# Mutating a nanobody against a Bacteroidota nucleotidyltransferase

The starting design is a nanobody (VHH) that sits against a mostly helical surface of its target, a putative nucleotidyltransferase from Bacteroidota. All structures and outcomes here are computed, and none comes from an assay.

Target sequence: MEIINIHTKTLERLCQKYSVKRMYVFGSVTTPLFTQESDLDFLIDFDDKLDFATYANNFFLLQEELSNLFHRKIDLITEKSLRNPYLIESINASKKMIYGSE

Starting nanobody: QVQLAESGGGLVQAGGSLRLSCAASGRTDSLLVEGWFRQAPGKERDFVAGINVGSGSTYYADSVKGRFTITRDNYKNTLYLQMDSLKPEDTAVYYCKGLYRDPYTGLLATVWGQGTLVTVSS

Predicted starting complex, target first:
Amino acid sequence: MEIINIHTKTLERLCQKYSVKRMYVFGSVTTPLFTQESDLDFLIDFDDKLDFATYANNFFLLQEELSNLFHRKIDLITEKSLRNPYLIESINASKKMIYGSE
Amino acid sequence: QVQLAESGGGLVQAGGSLRLSCAASGRTDSLLVEGWFRQAPGKERDFVAGINVGSGSTYYADSVKGRFTITRDNYKNTLYLQMDSLKPEDTAVYYCKGLYRDPYTGLLATVWGQGTLVTVSS
């Protein structure tokens, strides 16, 4: 979690820039097993007002900006794309909100 | 899965033009967005231009607006970047990036090409 906390202000700016309503981290970054070699897993929810084209473009651009910020592979998942109940359960068990509100 | 391959890079004098290509192969029917990024020596990879595959909407970085044109041939699954009025600061490795929906997981995923070098001499 330390790597996330260092970049709180930049993450705020990116979420505002790309119309992200909520952002979570999940997976290894929330555990002691996190290393310099670990991917970063983000779960996001975009503003409901975005049309599909803007949503897809914002996803496309945000992933690259996060990769540049953290210097590693970024796995970015939207709440709207989650369908697998086992994946949803696993994410919900470890996720920590880093931007936005319920 | 989707694979991307760039071509068309080279050496050109300032004020000149180049056209880059990015051929997509594999499950190209799942592509949603494609775009060009560039990385100059010692710098981070920056967005250049993008296109939404479905709508045809285009997006440009301010530094290239009016000089670069992104287009896509949907029959050939090939993305193009026409670069005109080139400047030495356009010197970089240019990468093609695609956003697609993985049909097996349903999740959005991205893929990069290997890059093509553009050198603009003064």

Residues are numbered sequentially along each chain, without an antibody numbering scheme. The nanobody's Val33 (CDR1), Phe37 (framework), Lys97 and Leu99 (CDR3) gather around target Phe60. Its Leu32 rests on target Phe52 and its Leu108 on target Phe59, while CDR2 meets target Ala53 and Asn57. Other framework residues reach target Leu61, Glu64 and Asn68.

Each step mutates the template, meaning the best design so far, and is compared with it. Mutations always refer to the nanobody.

## Step 1: G35S

G35S gives a large predicted loss. Gly35 in CDR1 only grazes target Phe60, yet with serine there the nanobody has no reliable pose. Glycine may leave room that even a small side chain would crowd. The template stays.

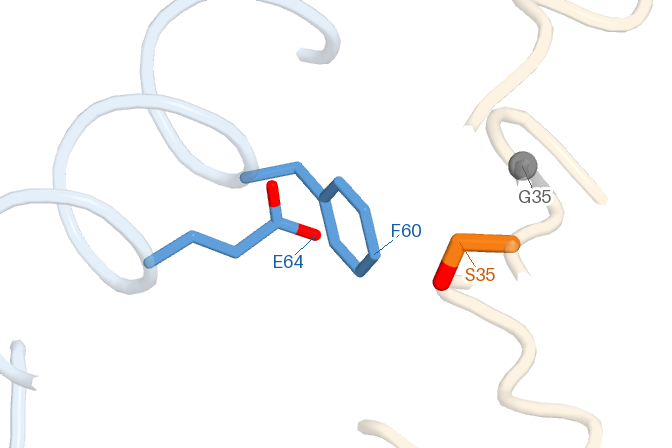
G35S near target Phe60 and Glu64, with the old side chain in gray, the new one in orange and target residues in blue. These views use one predicted model apiece and draw its polar contacts as dashes; only those that persist from model to model count as bonds in the text.

## Step 2: K97N

K97N underperforms badly in silico and is dropped. Lys97 in CDR3 lies against target Phe60 and hydrogen bonds to its backbone, whereas the variant cannot be placed with confidence. Asparagine probably lacks the reach to do both jobs.

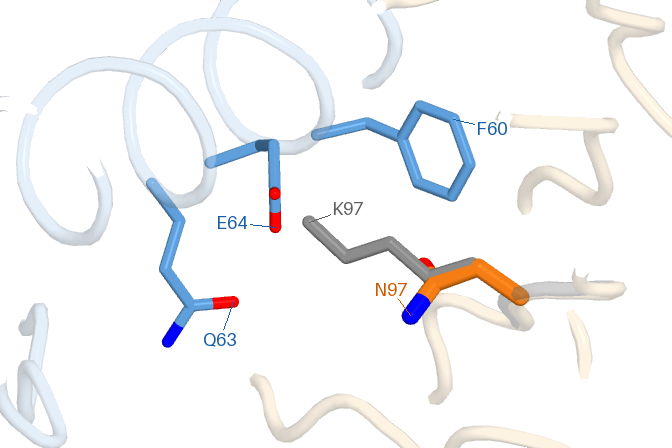
K97N, overlaid on the template's pose, with target Phe60, Gln63 and Glu64.

## Step 3: L32D

With L32D, the design is expected to be a much weaker binder. Leu32 in CDR1 covers target Phe52, and no convincing pose survives the change. A short, charged side chain is likely a poor partner for that aromatic ring, so leucine stays.

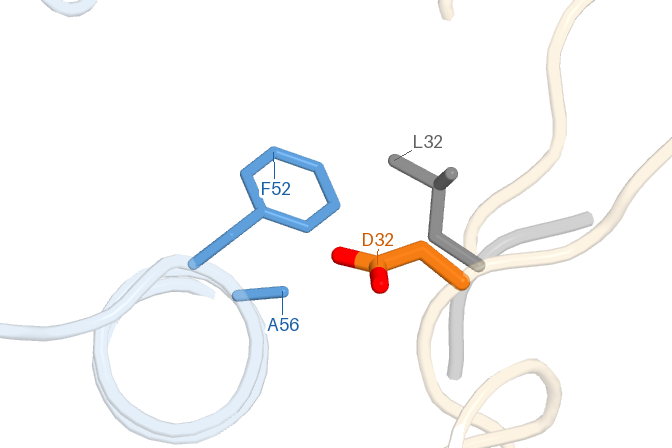
L32D, overlaid on the template's pose, with target Phe52 and Ala56.

## Step 4: V33I/G35F/T110Y

V33I/G35F/T110Y comes out far behind in the prediction and is discarded. In the template, Val33 contacts target Ala56 and Phe60, Gly35 skims that same ring, and Thr110 in CDR3 hydrogen bonds to target Gln63. The variant's placement is uncertain. All three side chains grow, which suggests crowding, but their effects cannot be separated here.

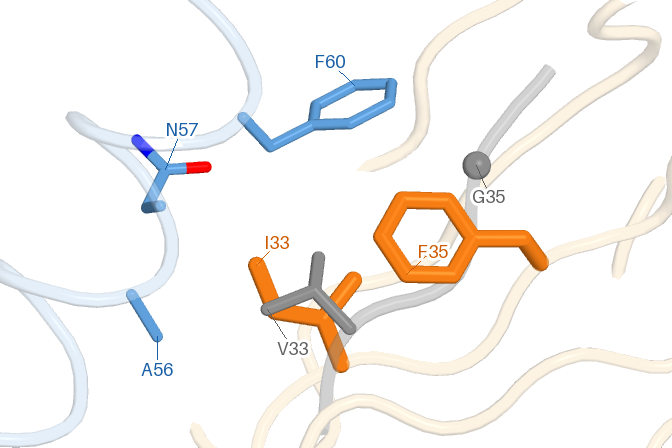
V33I and G35F with target Ala56, Asn57 and Phe60.

## Step 5: L108G

L108G is far inferior by the score. Leu108 in CDR3 leans on target Phe59, and the glycine variant finds no dependable pose. Removing the side chain presumably costs a hydrophobic contact and also loosens the loop. Leucine is retained.

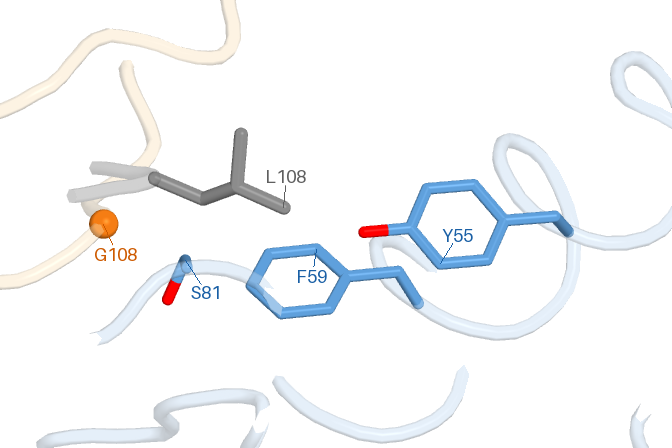
L108G with target Tyr55, Phe59 and Ser81.

## Step 6: K97Y/L107F

The pair K97Y/L107F brings a steep predicted loss and is set aside. It replaces the lysine that grips target Phe60 and the CDR3 leucine that meets target Ile77, leaving the pose unresolved. Like asparagine, tyrosine may be unable to mimic lysine's flexible chain and terminal amine, although L107F could also contribute.

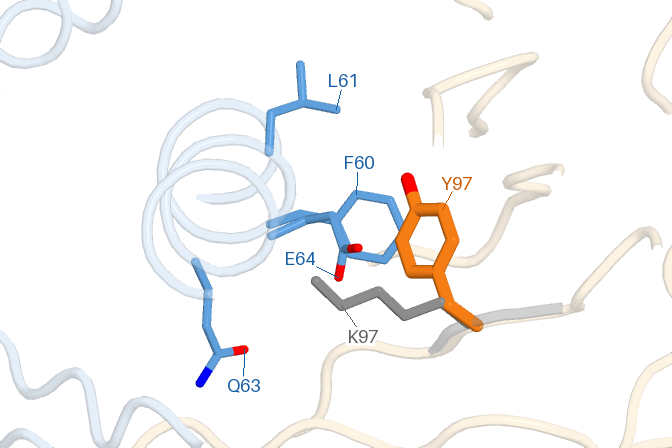
K97Y, overlaid on the template's pose, with target Phe60, Leu61, Gln63 and Glu64.

## Step 7: V33I

V33I alone underperforms by a wide margin in silico. Valine fits against target Ala56 and Phe60, but adding just one carbon leaves no trustworthy pose. The space appears tightly sized, and this mutation could by itself account for step 4. The template is unchanged.

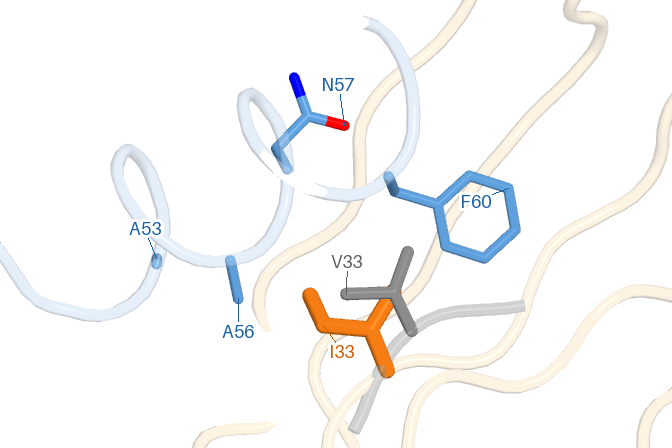
V33I with target Ala53, Ala56, Asn57 and Phe60.

## Step 8: G35K/Y59F/G98N

G35K/Y59F/G98N falls far behind in the prediction and is not kept. Gly35 and CDR3's Gly98 both lie at the edge of target Phe60, while Tyr59 in CDR2 rests on target Asn57 and hydrogen bonds to it. No clear pose emerges. Lysine at 35 is a plausible cause, given the serine result, but none of these mutations is isolated.

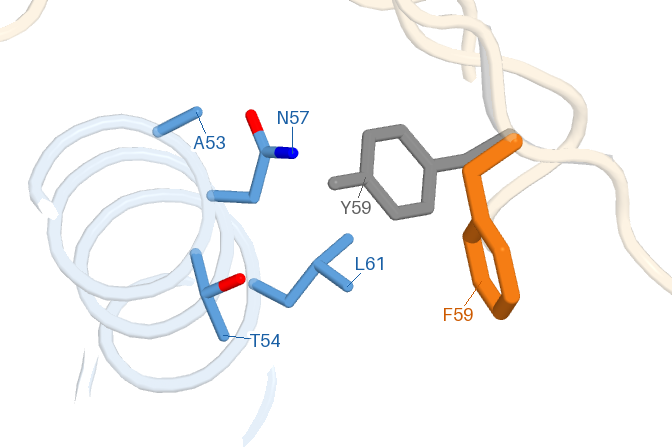
Y59F, overlaid on the template's pose, with target Ala53, Thr54, Asn57 and Leu61.

## Step 9: V33N/G35N

V33N/G35N is expected to bind far more weakly, so the template stands. Polar amides replace the valine and glycine beside target Phe60, and the model no longer settles on a pose. Amides are costly to bury without hydrogen-bond partners, which may add to any crowding.

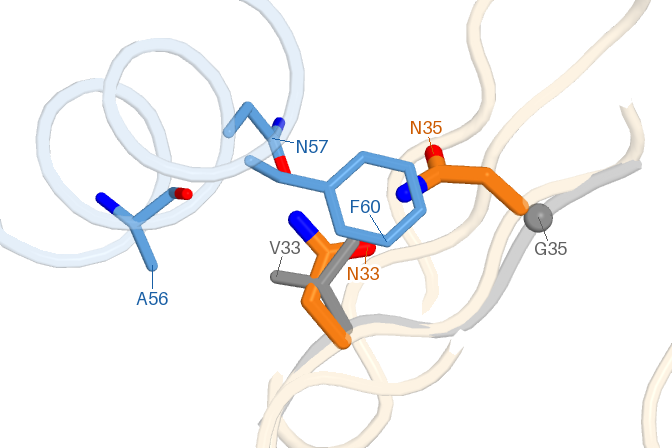
V33N and G35N, overlaid on the template's pose, with target Ala56, Asn57 and Phe60.

## Step 10: Y59N

Y59N is inferior by the score and is rejected. Asparagine gives up tyrosine's packing and hydrogen bond with target Asn57, and merely brushes target Leu61. The nanobody's Leu32 and Val33 pick up contacts with target Ala56 and Asn57, respectively. However, its Glu44 leaves target Asn68, Lys97 loses its bond to the target Phe60 backbone, and Thr110 loses its bond to target Gln63. Such scattered changes suggest that the ring at 59 helps seat the whole nanobody.

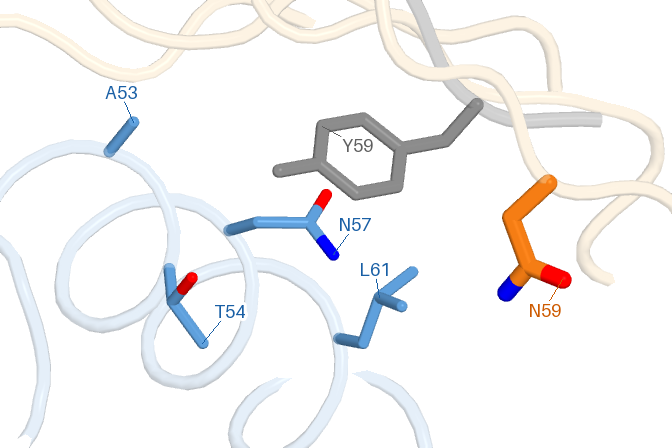
Y59N with target Ala53, Thr54, Asn57 and Leu61.

## Step 11: S30T/S55D

S30T/S55D delivers a large predicted gain and becomes the template. Position 30 in CDR1 has no lasting target contact before or after, and position 55 in CDR2 still only grazes target Ala53. Elsewhere, the nanobody's Tyr59 gains packing against target Leu61, while Thr110 loses its packing against target Gln63. These contacts do not explain a gain of this size. An effect on loop shape is possible, and neither mutation can be credited alone.

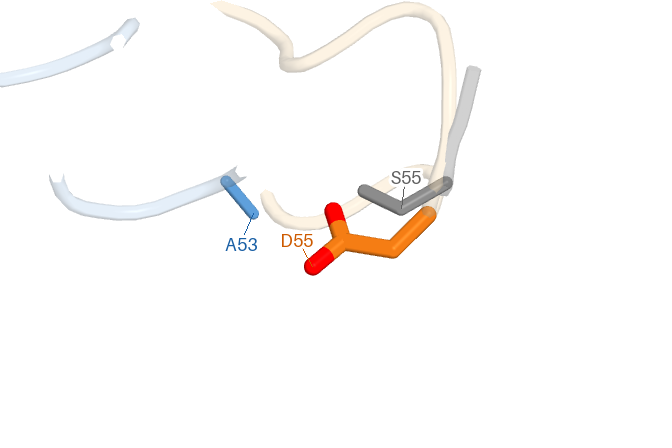
S55D with target Ala53.

## Step 12: Y59L/L99E/R101A

Y59L/L99E/R101A is far inferior by the score and goes no further. The template's Tyr59 contacts target Asn57 and Leu61, its Leu99 nestles among target Ala56, Phe59 and Phe60, and its Arg101 in CDR3 skims target Phe52. The variant has no credible pose. Burying glutamate among hydrophobic residues looks costly, though the other mutations may share the blame.

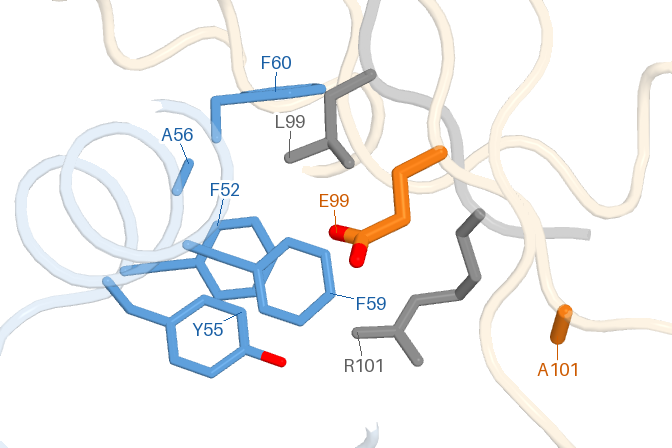
L99E and R101A with target Phe52, Tyr55, Ala56, Phe59 and Phe60.

## Step 13: S57G

S57G outperforms the template in silico and replaces it. Ser57 in CDR2 makes only glancing contact with target Asn57, and glycine makes no consistent contact. With no new interaction to explain the result, one possibility is that glycine lets the loop turn more comfortably.

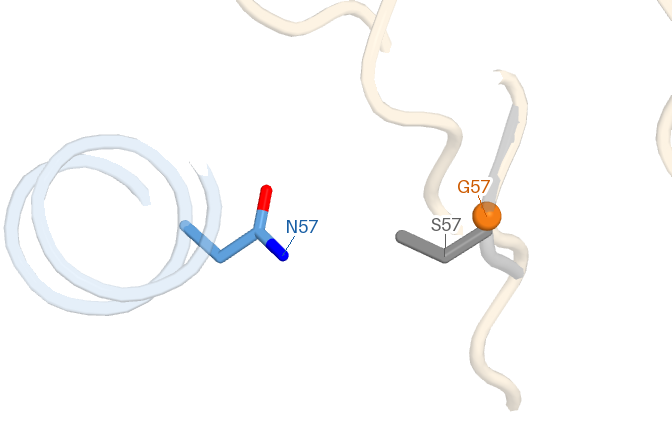
S57G with target Asn57.

## Step 14: V33T/N52I

A heavy predicted loss follows V33T/N52I, and neither mutation is kept. Asn52 in CDR2 by now rests on target Ala53 and hydrogen bonds to its backbone and to target Asn57. Isoleucine's side chain cannot form those bonds, while threonine at 33 brings a hydroxyl to the nonpolar contact with target Ala56 and Phe60. Either could explain why the variant cannot be positioned reliably.

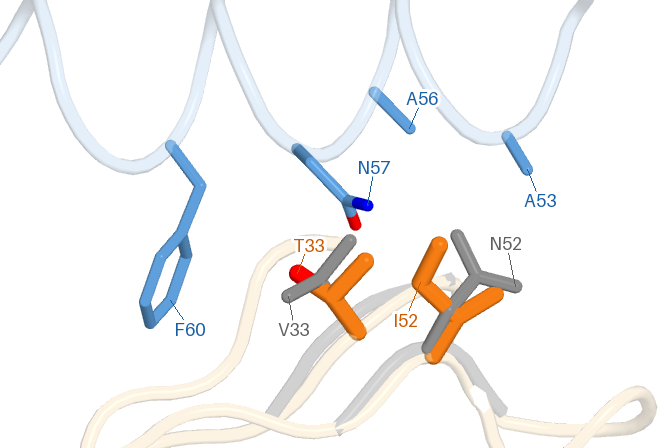
V33T and N52I, overlaid on the template's pose, with target Ala53, Ala56, Asn57 and Phe60.

## Step 15: E34L

E34L comes out ahead in the prediction and is carried forward. This CDR1 position touches target Phe60 only lightly with either side chain. The only new contact puts nanobody Arg101 near target Arg83, a like-charge pairing that would not explain a gain. Leucine may instead suit the nanobody's own packing beneath the interface.

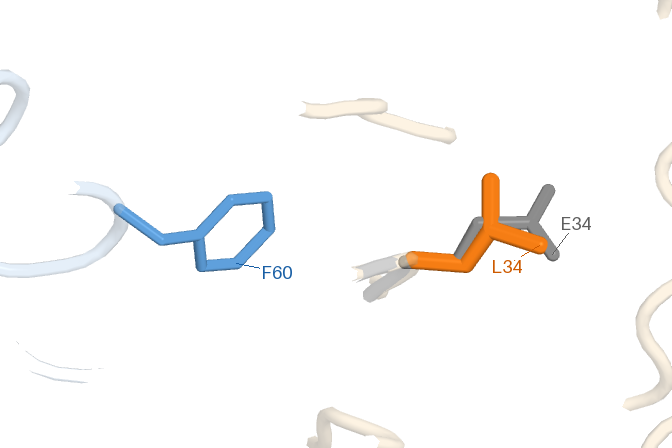
E34L with target Phe60.

## Step 16: T105Y/L107P

T105Y/L107P strongly underperforms in silico and is abandoned. In the current template's CDR3, the backbone of Thr105 hydrogen bonds to target Arg83, and Leu107 lies against target Ser81. Tyrosine holds no stable contact, and proline hardly reaches the serine. A new hydrogen bond from nanobody Glu44 to target His71 does not compensate. Proline may distort the loop, but its effect is not separated from tyrosine's.

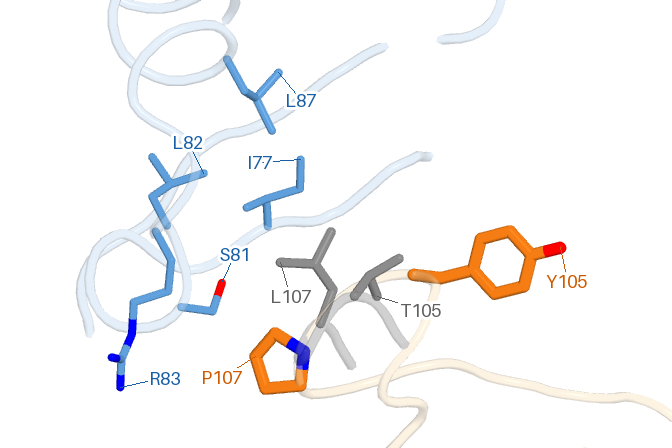
T105Y and L107P with target Ile77, Ser81, Leu82, Arg83 and Leu87.

## Step 17: L32M/Y59F/G98A

With L32M/Y59F/G98A, the design is expected to be a stronger binder, and it becomes the template. Met32 keeps the contact with target Phe52 and extends to target Ala56. The nanobody's new Phe59 gives up the hydrogen bond to target Asn57 but packs against both that residue and target Leu61. Ala98, like glycine, only skims target Phe60. Broader hydrophobic contact may be the reason, though the credit belongs to the set. Y59F, also present in step 8, is evidently tolerated in this company.

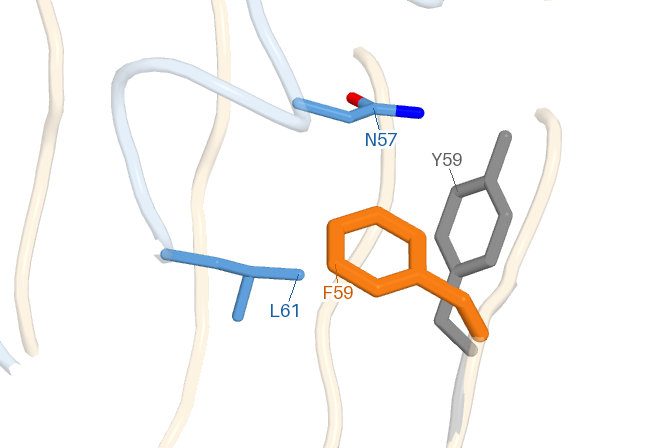
Y59F with target Asn57 and Leu61.

## Step 18: L99E

On its own, L99E produces a large predicted loss. The leucine wedged among target Ala56, Phe59 and Phe60 gives way to a carboxylate, and no well-defined pose remains. This supports the idea that the patch tolerates buried charge poorly, and it may also account for step 12. Leu99 stays.

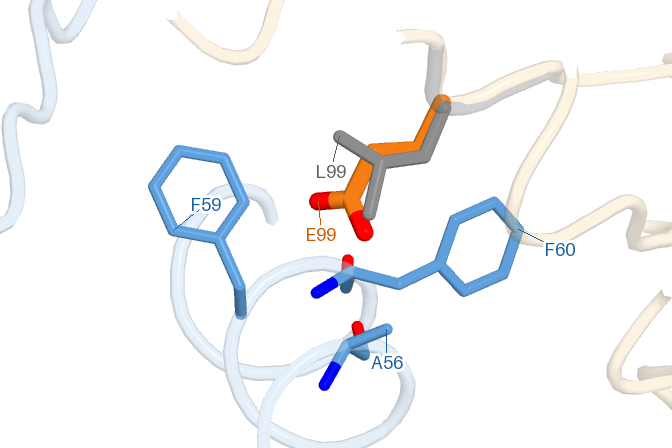
L99E, overlaid on the template's pose, with target Ala56, Phe59 and Phe60.

## Step 19: F59Y/L108I

F59Y/L108I lands far behind in the prediction, and the template is kept. Tyrosine restores the hydrogen bond to target Asn57 and preserves the ring's packing, while isoleucine contacts target Tyr55 and Phe59 just as leucine does. Nanobody Thr110 loses its hydrogen bond to target Gln63, but the contacts hardly explain so large a drop. Since earlier templates carry Tyr59, isoleucine's different branching is a reasonable but unproven suspect.

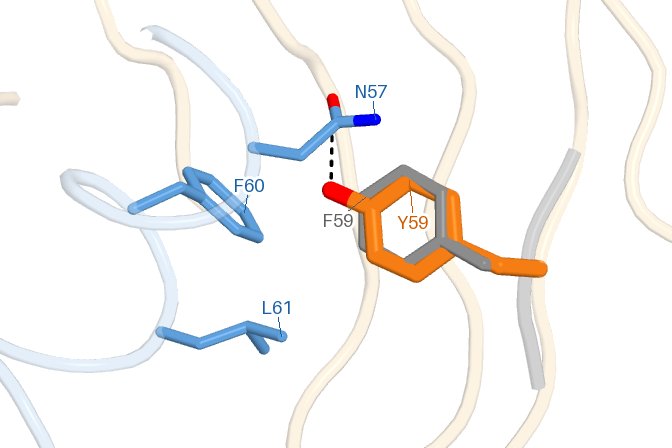
F59Y with target Asn57, Phe60 and Leu61.

## The final design

The best design is the one from step 17, carrying S30T/L32M/E34L/S55D/S57G/Y59F/G98A. It is far superior to the start by the score, and its interface is predicted with confidence.

Final nanobody: QVQLAESGGGLVQAGGSLRLSCAASGRTDTLMVLGWFRQAPGKERDFVAGINVGDGGTFYADSVKGRFTITRDNYKNTLYLQMDSLKPEDTAVYYCKALYRDPYTGLLATVWGQGTLVTVSS

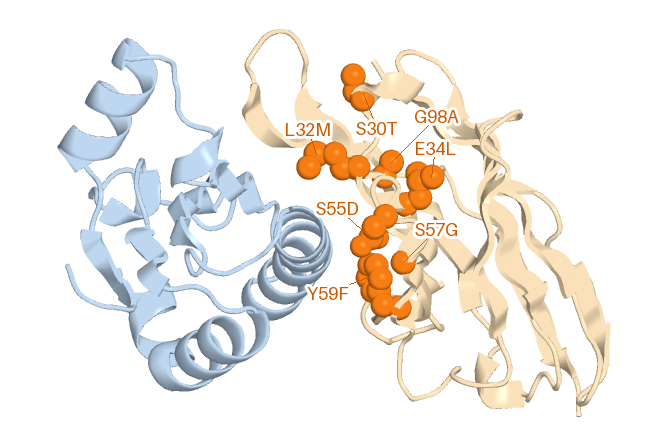
The final complex, with the target in pale blue, the nanobody in pale orange and side chains that differ from the start as orange spheres.

## What this target wants

The predictions favor close hydrophobic packing on the helical face formed by target Phe52, Ala56, Phe59 and Phe60. On the nanobody, that means valine at 33, leucine at 99 and 108, and methionine or leucine at 32. Glycine at 35 appears to leave necessary room. Framework Phe37, Phe47 and Trp112 extend the contact to target Leu61 and Glu64, though they are never varied here.

Around this core, the predictions favor lysine at nanobody position 97, reaching the target Phe60 backbone, and an aromatic ring at 59, over target Asn57 and Leu61. The ring's hydroxyl seems dispensable. The nanobody's Asn52 and Thr110 supply hydrogen bonds, but neither is tested alone.

The modelled results argue against negative charge at nanobody positions 32 and 99, extra bulk at 33 and 35, and shorter side chains at 59, 97 and 108. Most retained mutations lie at positions with little or no target contact, so the predictions favor preserving the core's shape while exploring the residues around it.